# Mutating a minibinder against a 2',3'-cyclic-nucleotide 2'-phosphodiesterase

Target, the 2',3'-cyclic-nucleotide 2'-phosphodiesterase from Eubacteriales: MILVDFHAEATSEKGALAWYLDGRAAAVWGTHTHVPTADCQVLPQGTGFVTDLGMTGPALSVLGIRPQQSVNLFLGGLPSRYEAAEGPCKLESVIFSIDTETKKCISAERLDIRE

Starting binder: QERPAPVTPSPPVTERIRRFIRRELRRLARERGVTPILSDHGGEVRVYRSRRGEPIRVIQIRQ

Predicted complex (target, then binder):
């Protein structure tokens, strides 16, 4: 059974890889952007797919980082060592249900948890 | 002239975040009967076993 974690910025590359592997991998999921996508699905030949899982870490954050640090950088401020944001955490994920006999994905379902 | 590719920043992982992850992964394994797979983005190829002992090959492709 083959599962692929594709860490890439470009959504088109993640989609292209998943379609290329359709029927040959049980699941292909993207990471990198830290923004979860609403496109989880099972492709026609039985490969589970989502463009981006999202992130696990502080929910009230810019990609896990204290919002003020991100804002300051965009306003031309001096870069600083990134710090984890305060507050409650979130977990953004997808559950792929895979038939171990056929090695095909049966369903793909987002599972997003907030504290 | 040519710069190395920019390192994509990973969010800092504090002990509070680690405890949250461990707690939720344990709960999911217990309540949903799922095998959690945590991506660390470290470029490792991980092999996960199915419930029948079949190895599951995780292939991570970096840009």
């Amino acid at each position: 059974m083959i599962l692929v974690d594709f860490h890439a910025e470009a959504t088109s590359e993640k989609g292209a890889l998943a379609w290329y592997l359709d029927g040959r991998a049980a699941a292909v999921w993207g990471t990198h952007t830290h923004v979860p996508t609403a496109d989880c699905q099972v492709l026609p030949q039985g490969t589970g797919f989502v463009t981006d899982l999202g992130m696990t870490g502080p929910a009230l954050s810019v990609l896990g980082i204290r919002p003020q640090q991100s804002v300051n950088l965009f306003l031309g401020g001096l870069p600083s060592r990134y710090e984890a944001a305060e507050g409650p955490c979130k977990l953004e994920s997808v559950i792929f249900s895979i038939d171990t006999e056929t090695k095909k994905c049966i369903s793909a379902e987002r599972l997003d948890i907030r504290e | 002239q040519e710069r190395p590719a920019p390192v994509t920043p990973s969010p800092p992982v504090t002990e509070r975040i680690r405890r949250f992850i461990r707690r939720e992964l344990r709960r999911l394994a217990r309540e949903r009967g799922v095998t959690p797979i945590l991506s660390d983005h470290g470029g490792e190829v991980r092999v996960y076993r199915s419930r029948r002992g079949e190895p599951i090959r995780v292939i991570q492709i970096r840009q």

All structures and outcomes here were predicted by computation, and none was measured.

## Pro6Leu and Glu24Arg

Under Pro6Leu and Glu24Arg, predicted binding was better than at the start, and this mutant became the reference for further mutations. Pro6, in the binder's first strand, had made no stable contact, whereas leucine lay against target Ser93 and Ile95. In the helix, Arg24 settled against target Ile113, which glutamate had only grazed. The binder also shifted, bringing its N-terminus to target Thr100. Leucine suits a strand better than proline, but either mutation could have contributed.

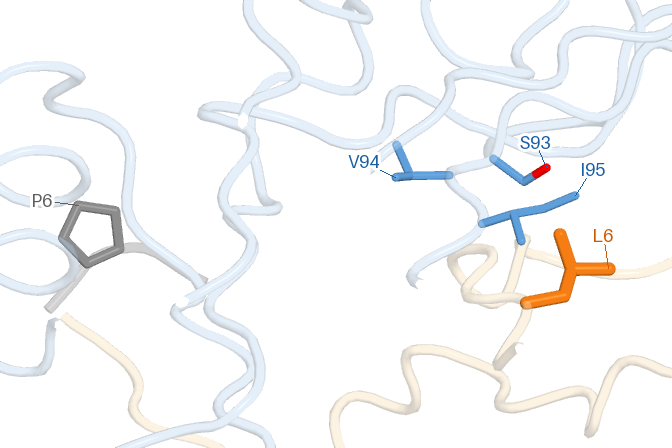
Pro6Leu near target Ser93 and Ile95, with the old binder overlaid on the new pose (old side chain gray, new orange, target blue). Dashes in these pictures mark polar contacts in a single prediction; the text counts only contacts that most of the models share.

## Ala5Val

According to the prediction, Ala5Val made the binder better at holding the target, and it was kept. Both residues formed backbone hydrogen bonds with target Phe96, but binder Val7 now reached target Val94 as well. Valine's branched side chain favors an extended backbone and probably steadied the strand.

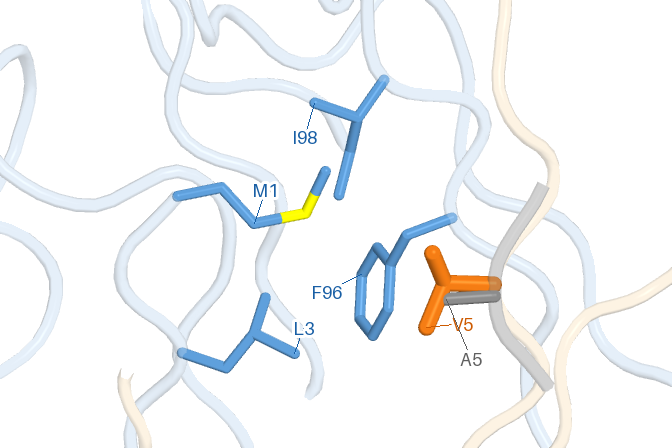
Ala5Val beside target Leu3, Phe96 and Ile98.

## Glu2Tyr and Glu54Phe

The Glu2Tyr/Glu54Phe mutant was predicted to be a worse binder than the reference. Tyr2 kept target Ile106 and exchanged Ser97 for Asp99. In the binder's fourth strand, Phe54 met target His7, Ala8 and His32, removing a negative charge near target Glu13 but also a hydrogen bond to the target's Glu9 backbone. Relieving the apparent repulsion was not enough for this pair.

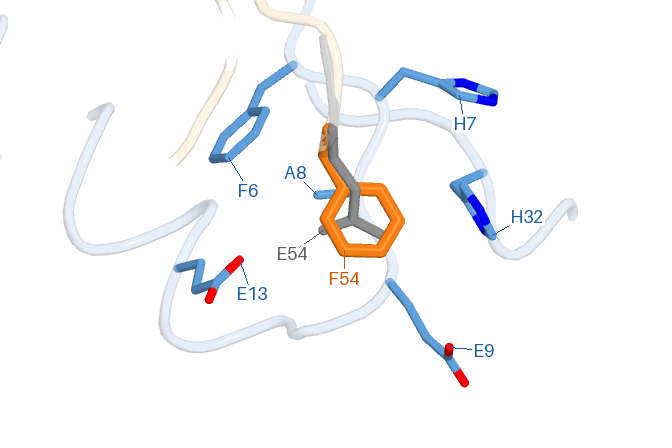
Glu54Phe near target His7, Ala8, Glu13 and His32.

## Glu2Gly and Phe20Ile

The complex bearing Glu2Gly and Phe20Ile was modelled as looser than the reference. Phe20 had extended from the helix onto target Cys89, Lys90 and Glu115, a patch that isoleucine scarcely reached. Gly2 retained only glancing contacts, and binder Gln1 lost its bonds to target Thr100. Both smaller residues plausibly cost packing.

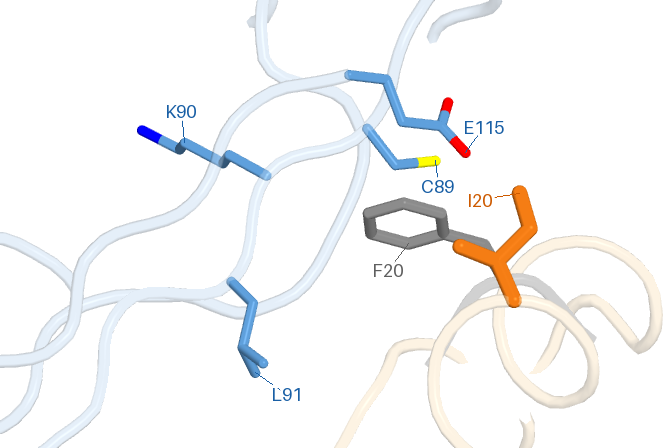
Phe20Ile near target Cys89, Lys90 and Glu115.

## Val7Thr and Arg16Glu

Built from the reference, the Val7Thr/Arg16Glu mutant was predicted to be much the weaker binder. Thr7 preserved the backbone pairing with target Val94 but placed a hydroxyl among target Trp29, Leu53 and Phe96, an unpromising setting for a polar group. Arg16 had donated hydrogen bonds to the target backbone at Ala85 and Gly87, which glutamate could not do.

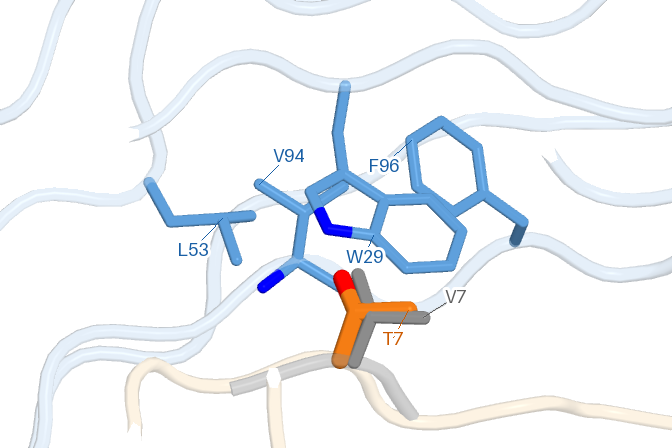
Val7Thr among target Trp29, Leu53, Val94 and Phe96.

## Leu6Val and Pro12Ala

Under Leu6Val and Pro12Ala, predicted binding was far worse, and the mutant could not be placed reliably on the target. Leu6 had covered target Ser93 and Ile95, while Pro12 had only brushed Thr56. Shorter reach or a floppier binder loop might be responsible, but there were no dependable new contacts to judge from.

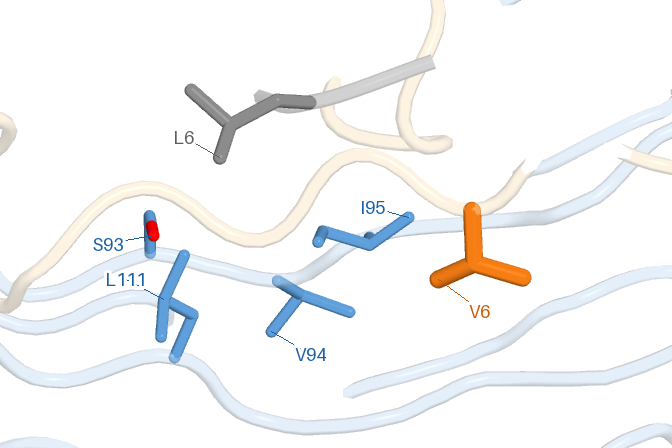
Leu6Val, overlaid on the earlier pose, near target Ser93 and Ile95.

## Val7Leu, Phe20Leu, Arg23Thr and Ile61Arg

According to the prediction, these four mutations made the binder worse at holding the target. Leu7 stayed in its hydrophobic site but no longer packed against target Val94. Leu20 gave up the ring's contacts with target Cys89 and Lys90, and Thr23 lost a faint contact with Glu115. Position 61 moved from target Met1 to Asp5 and His7 as the fourth strand realigned, further obscuring the cause.

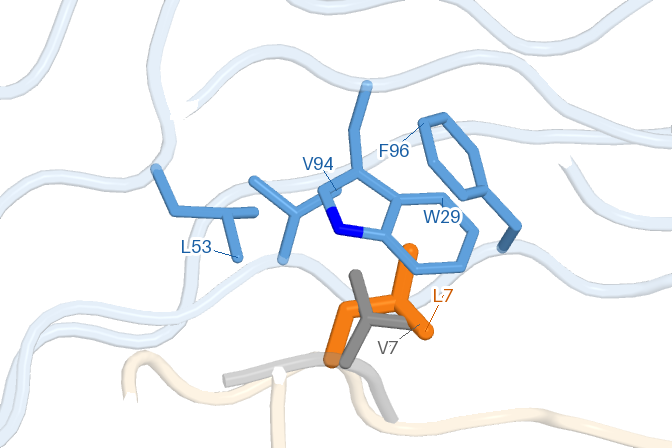
Val7Leu among target Trp29, Leu53, Val94 and Phe96.

## Glu2Thr, Val7Leu, Ser10Asn and Pro55Ala

This mutant was computed to be a worse binder than the reference. Leu7 again lost side-chain contact with target Val94, suggesting that valine fitted more closely. Thr2 kept target Ile106 but not Ser97, and Asn10 lost the loop's hydrogen bond to target Thr56. Ala55 paired with target Met1, whereas proline had paired with His7.

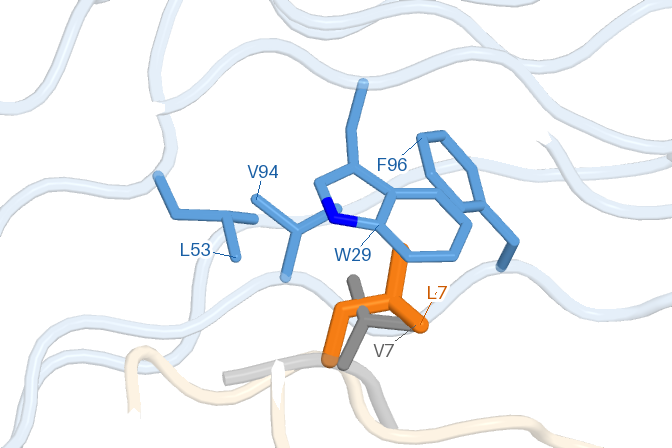
Val7Leu beside target Trp29, Val94 and Phe96.

## Arg57Ile and Gln60Tyr

The complex bearing Arg57Ile and Gln60Tyr was predicted to be far looser, with no trustworthy binding arrangement. In the fourth strand, Arg57 had paired through its backbone with target Asp5, and Gln60 had skimmed Met1. These contacts did not explain so large a decline.

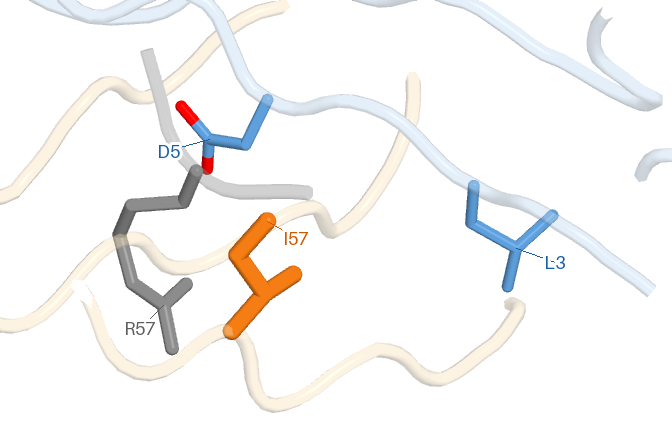
Arg57Ile, overlaid on the earlier pose, near target Leu3 and Asp5.

## Thr8Phe and Ile17Met

The Thr8Phe/Ile17Met mutant was predicted to be the stronger binder and became the reference. Thr8 had touched its surroundings only lightly, but phenylalanine rested on target Leu91, a good hydrophobic match. Met17 preserved isoleucine's contacts with target Gly57, Pro58 and Cys89, while binder Arg16 gained a salt bridge to target Glu115. Neither mutation was tested alone.

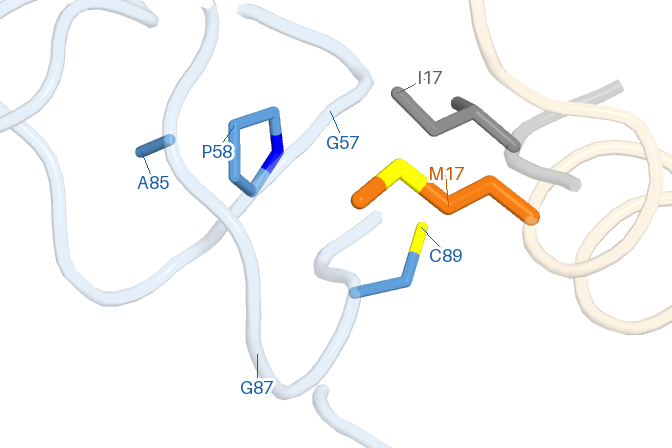
Ile17Met near target Gly57, Pro58 and Cys89.

## Val7Pro and Leu25Lys

Under Val7Pro and Leu25Lys, predicted binding was far worse. Proline lacks the amide hydrogen used in strand pairing, and position 7 lost both its bonds to target Val94 and its hydrophobic contacts. The binder shifted and its N-terminus released target Thr100. In the helix, Lys25 lost leucine's marginal contact with target Leu91.

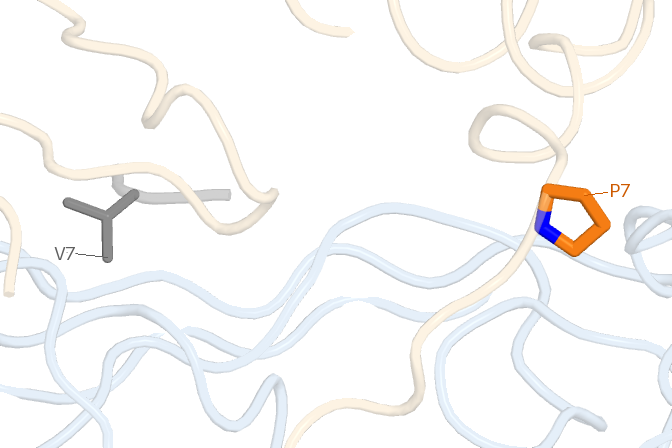
Val7Pro, with the old binder overlaid on the new pose and no target residue near enough to draw.

## Val5Ser

According to the prediction, Val5Ser alone made the binder much worse at holding the target. Backbone pairing with target Phe96 survived, but binder Val7 lost its packing against target Val94, reversing a gain seen with Ala5Val. Together, the two mutations suggested that position 5 needed a nonpolar, strand-favoring side chain.

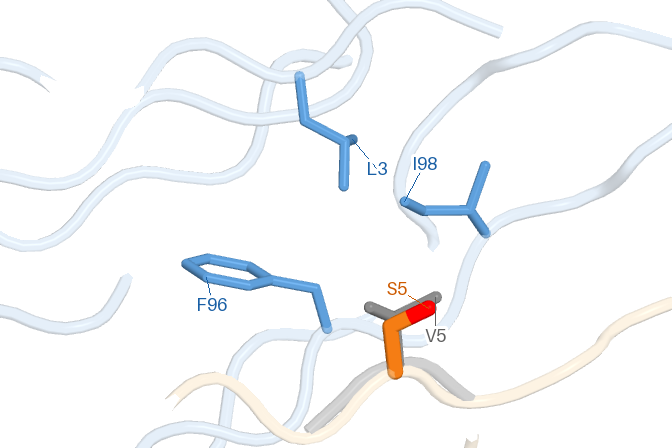
Val5Ser beside target Leu3, Phe96 and Ile98.

## Arg16Ile and Ile56Glu

The Arg16Ile/Ile56Glu mutant was modelled as a far worse binder than the reference. Ile16 could replace neither arginine's hydrogen bond to target Gly87 nor its salt bridge to Glu115. Ile56 had covered target Met1 and Leu3, whereas glutamate kept only Met1 and brought charge to a hydrophobic surface. Either loss could have mattered.

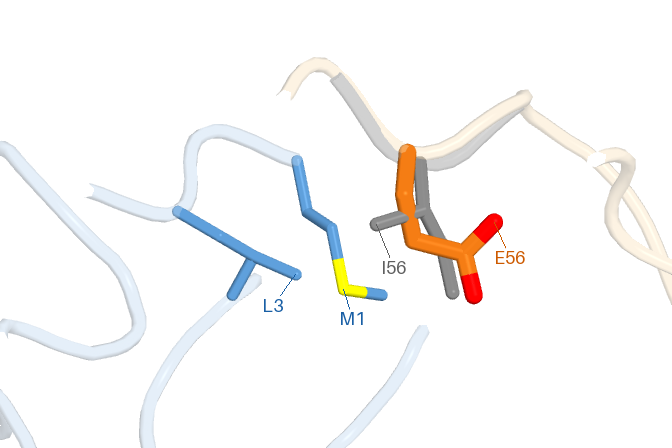
Ile56Glu beside target Met1 and Leu3.

## Phe8Leu and Ile59Val

The complex bearing Phe8Leu and Ile59Val was predicted to be about as tight as the reference, which was retained. Leu8 still contacted target Leu91, so an aromatic ring appeared unnecessary. Val59 lost contact with target Ile2 but maintained backbone pairing with Leu3 and Asp5.

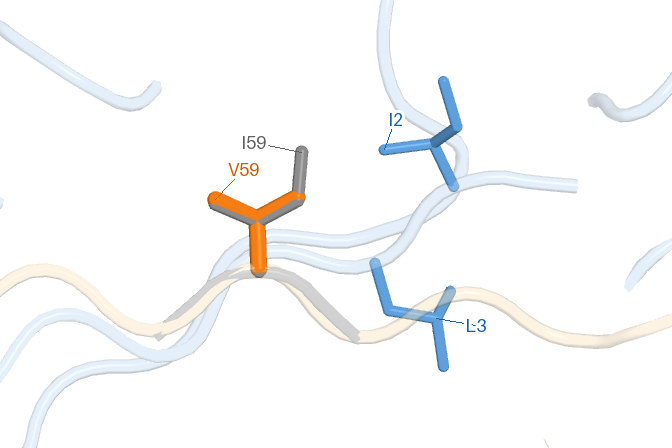
Ile59Val beside target Ile2 and Leu3.

## Ile61Leu

The Ile61Leu mutant was predicted to be the weaker binder. In the current reference, Ile61 paired with target Asp5 and His7 and lay against Phe6. Leucine instead sat at target Met1 and Leu3, and binder His41 lost target His7. Isoleucine's stronger strand preference may have helped, although this strand's alignment had also varied with isoleucine present.

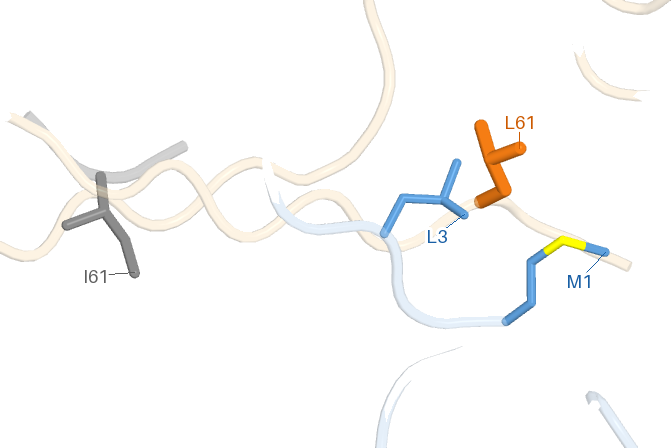
Ile61Leu near target Met1 and Leu3, with the old binder overlaid on the new pose.

## Glu2Phe, Ser39His, Asp40Pro and Ile59Leu

Under these four mutations, predicted binding was worse. Phe2 added contact with target Asp99, and Leu59 kept its backbone pairing but lost target Ile2. His39 leaned on target Asp5 without serine's hydrogen bond, and Pro40 made no lasting contact. Nearby, binder Ile37 and His41 released target Trp29 and His7, respectively, suggesting a disturbed loop.

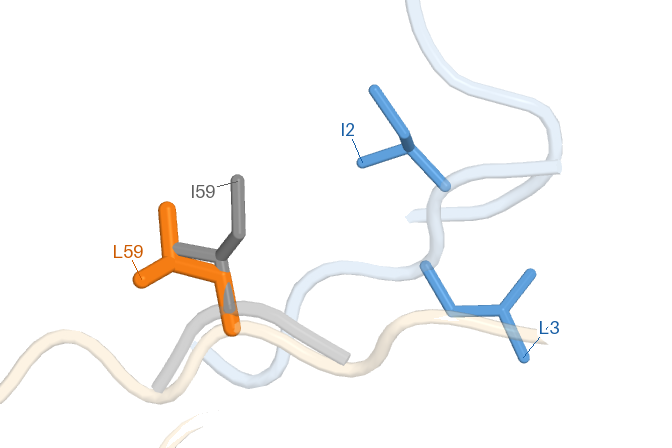
Ile59Leu beside target Ile2 and Leu3.

## Arg3Asp, Pro9Ala, Met17Val and Arg57Ile

According to the prediction, these mutations made the binder better at holding the target, and they were kept. Asp3 retained its pairing with target Ile98 and added contact with Met1. Ala9 gave up proline's packing on target Leu53 and Met55 but paired backbone to backbone with Thr56, perhaps helped by its freed amide. Val17 kept target Gly57 and Cys89 while losing Pro58. Ile57 preserved pairing with target Met1 and Leu3, so Arg57Ile, unsuccessful alongside Gln60Tyr, was acceptable in this background. No single mutation could be credited.

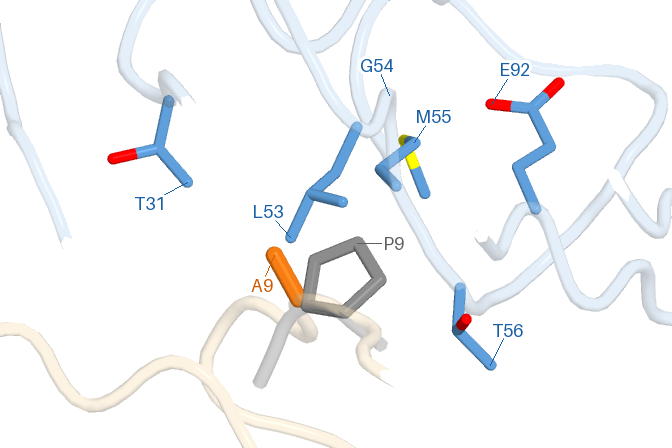
Pro9Ala near target Leu53, Met55 and Thr56.

## What the predictions favored

The best design carried Arg3Asp, Ala5Val, Pro6Leu, Thr8Phe, Pro9Ala, Ile17Val, Glu24Arg and Arg57Ile. It had a confidently modelled interface and was predicted to bind far better than the starting binder.

Final binder: QEDPVLVFASPPVTERVRRFIRRRLRRLARERGVTPILSDHGGEVRVYRSRRGEPIIVIQIRQ

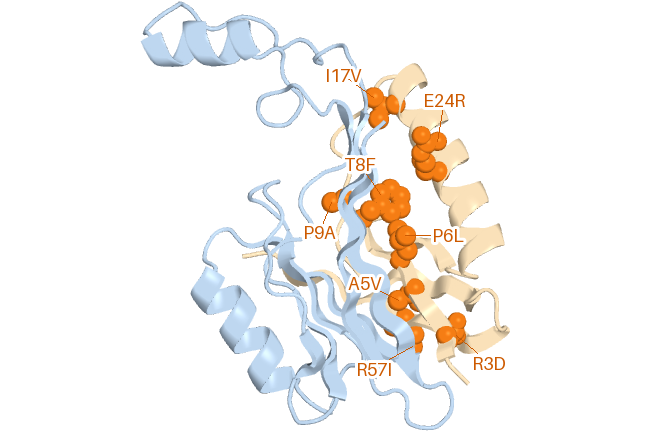
The final complex, with the target pale blue, the binder pale orange and side chains that differ from the start as orange spheres.

The predictions favored a binder that paired with two target strands. Along target Val94 to Ile98, they preferred valine at binder position 5, the clearest single-residue result. They also favored leucine at 6, valine at 7 against target Trp29, Leu53 and Phe96, and phenylalanine or leucine at 8 against target Leu91. Along target Met1 to His7, they favored isoleucine at binder positions 56 and 61, with isoleucine or valine at 59.

In the helix, the preferred residues were Arg16 for the target's backbone carbonyls at Ala85 and Gly87, a nonpolar residue at 17, and Phe20 across target Cys89 to Leu91. Most of these preferences were inferred from combined mutations. The changes to avoid were polar residues at binder positions 5 and 7, proline at 7, charge at 56, leucine at 61, a smaller side chain at 20, and loss of Arg16.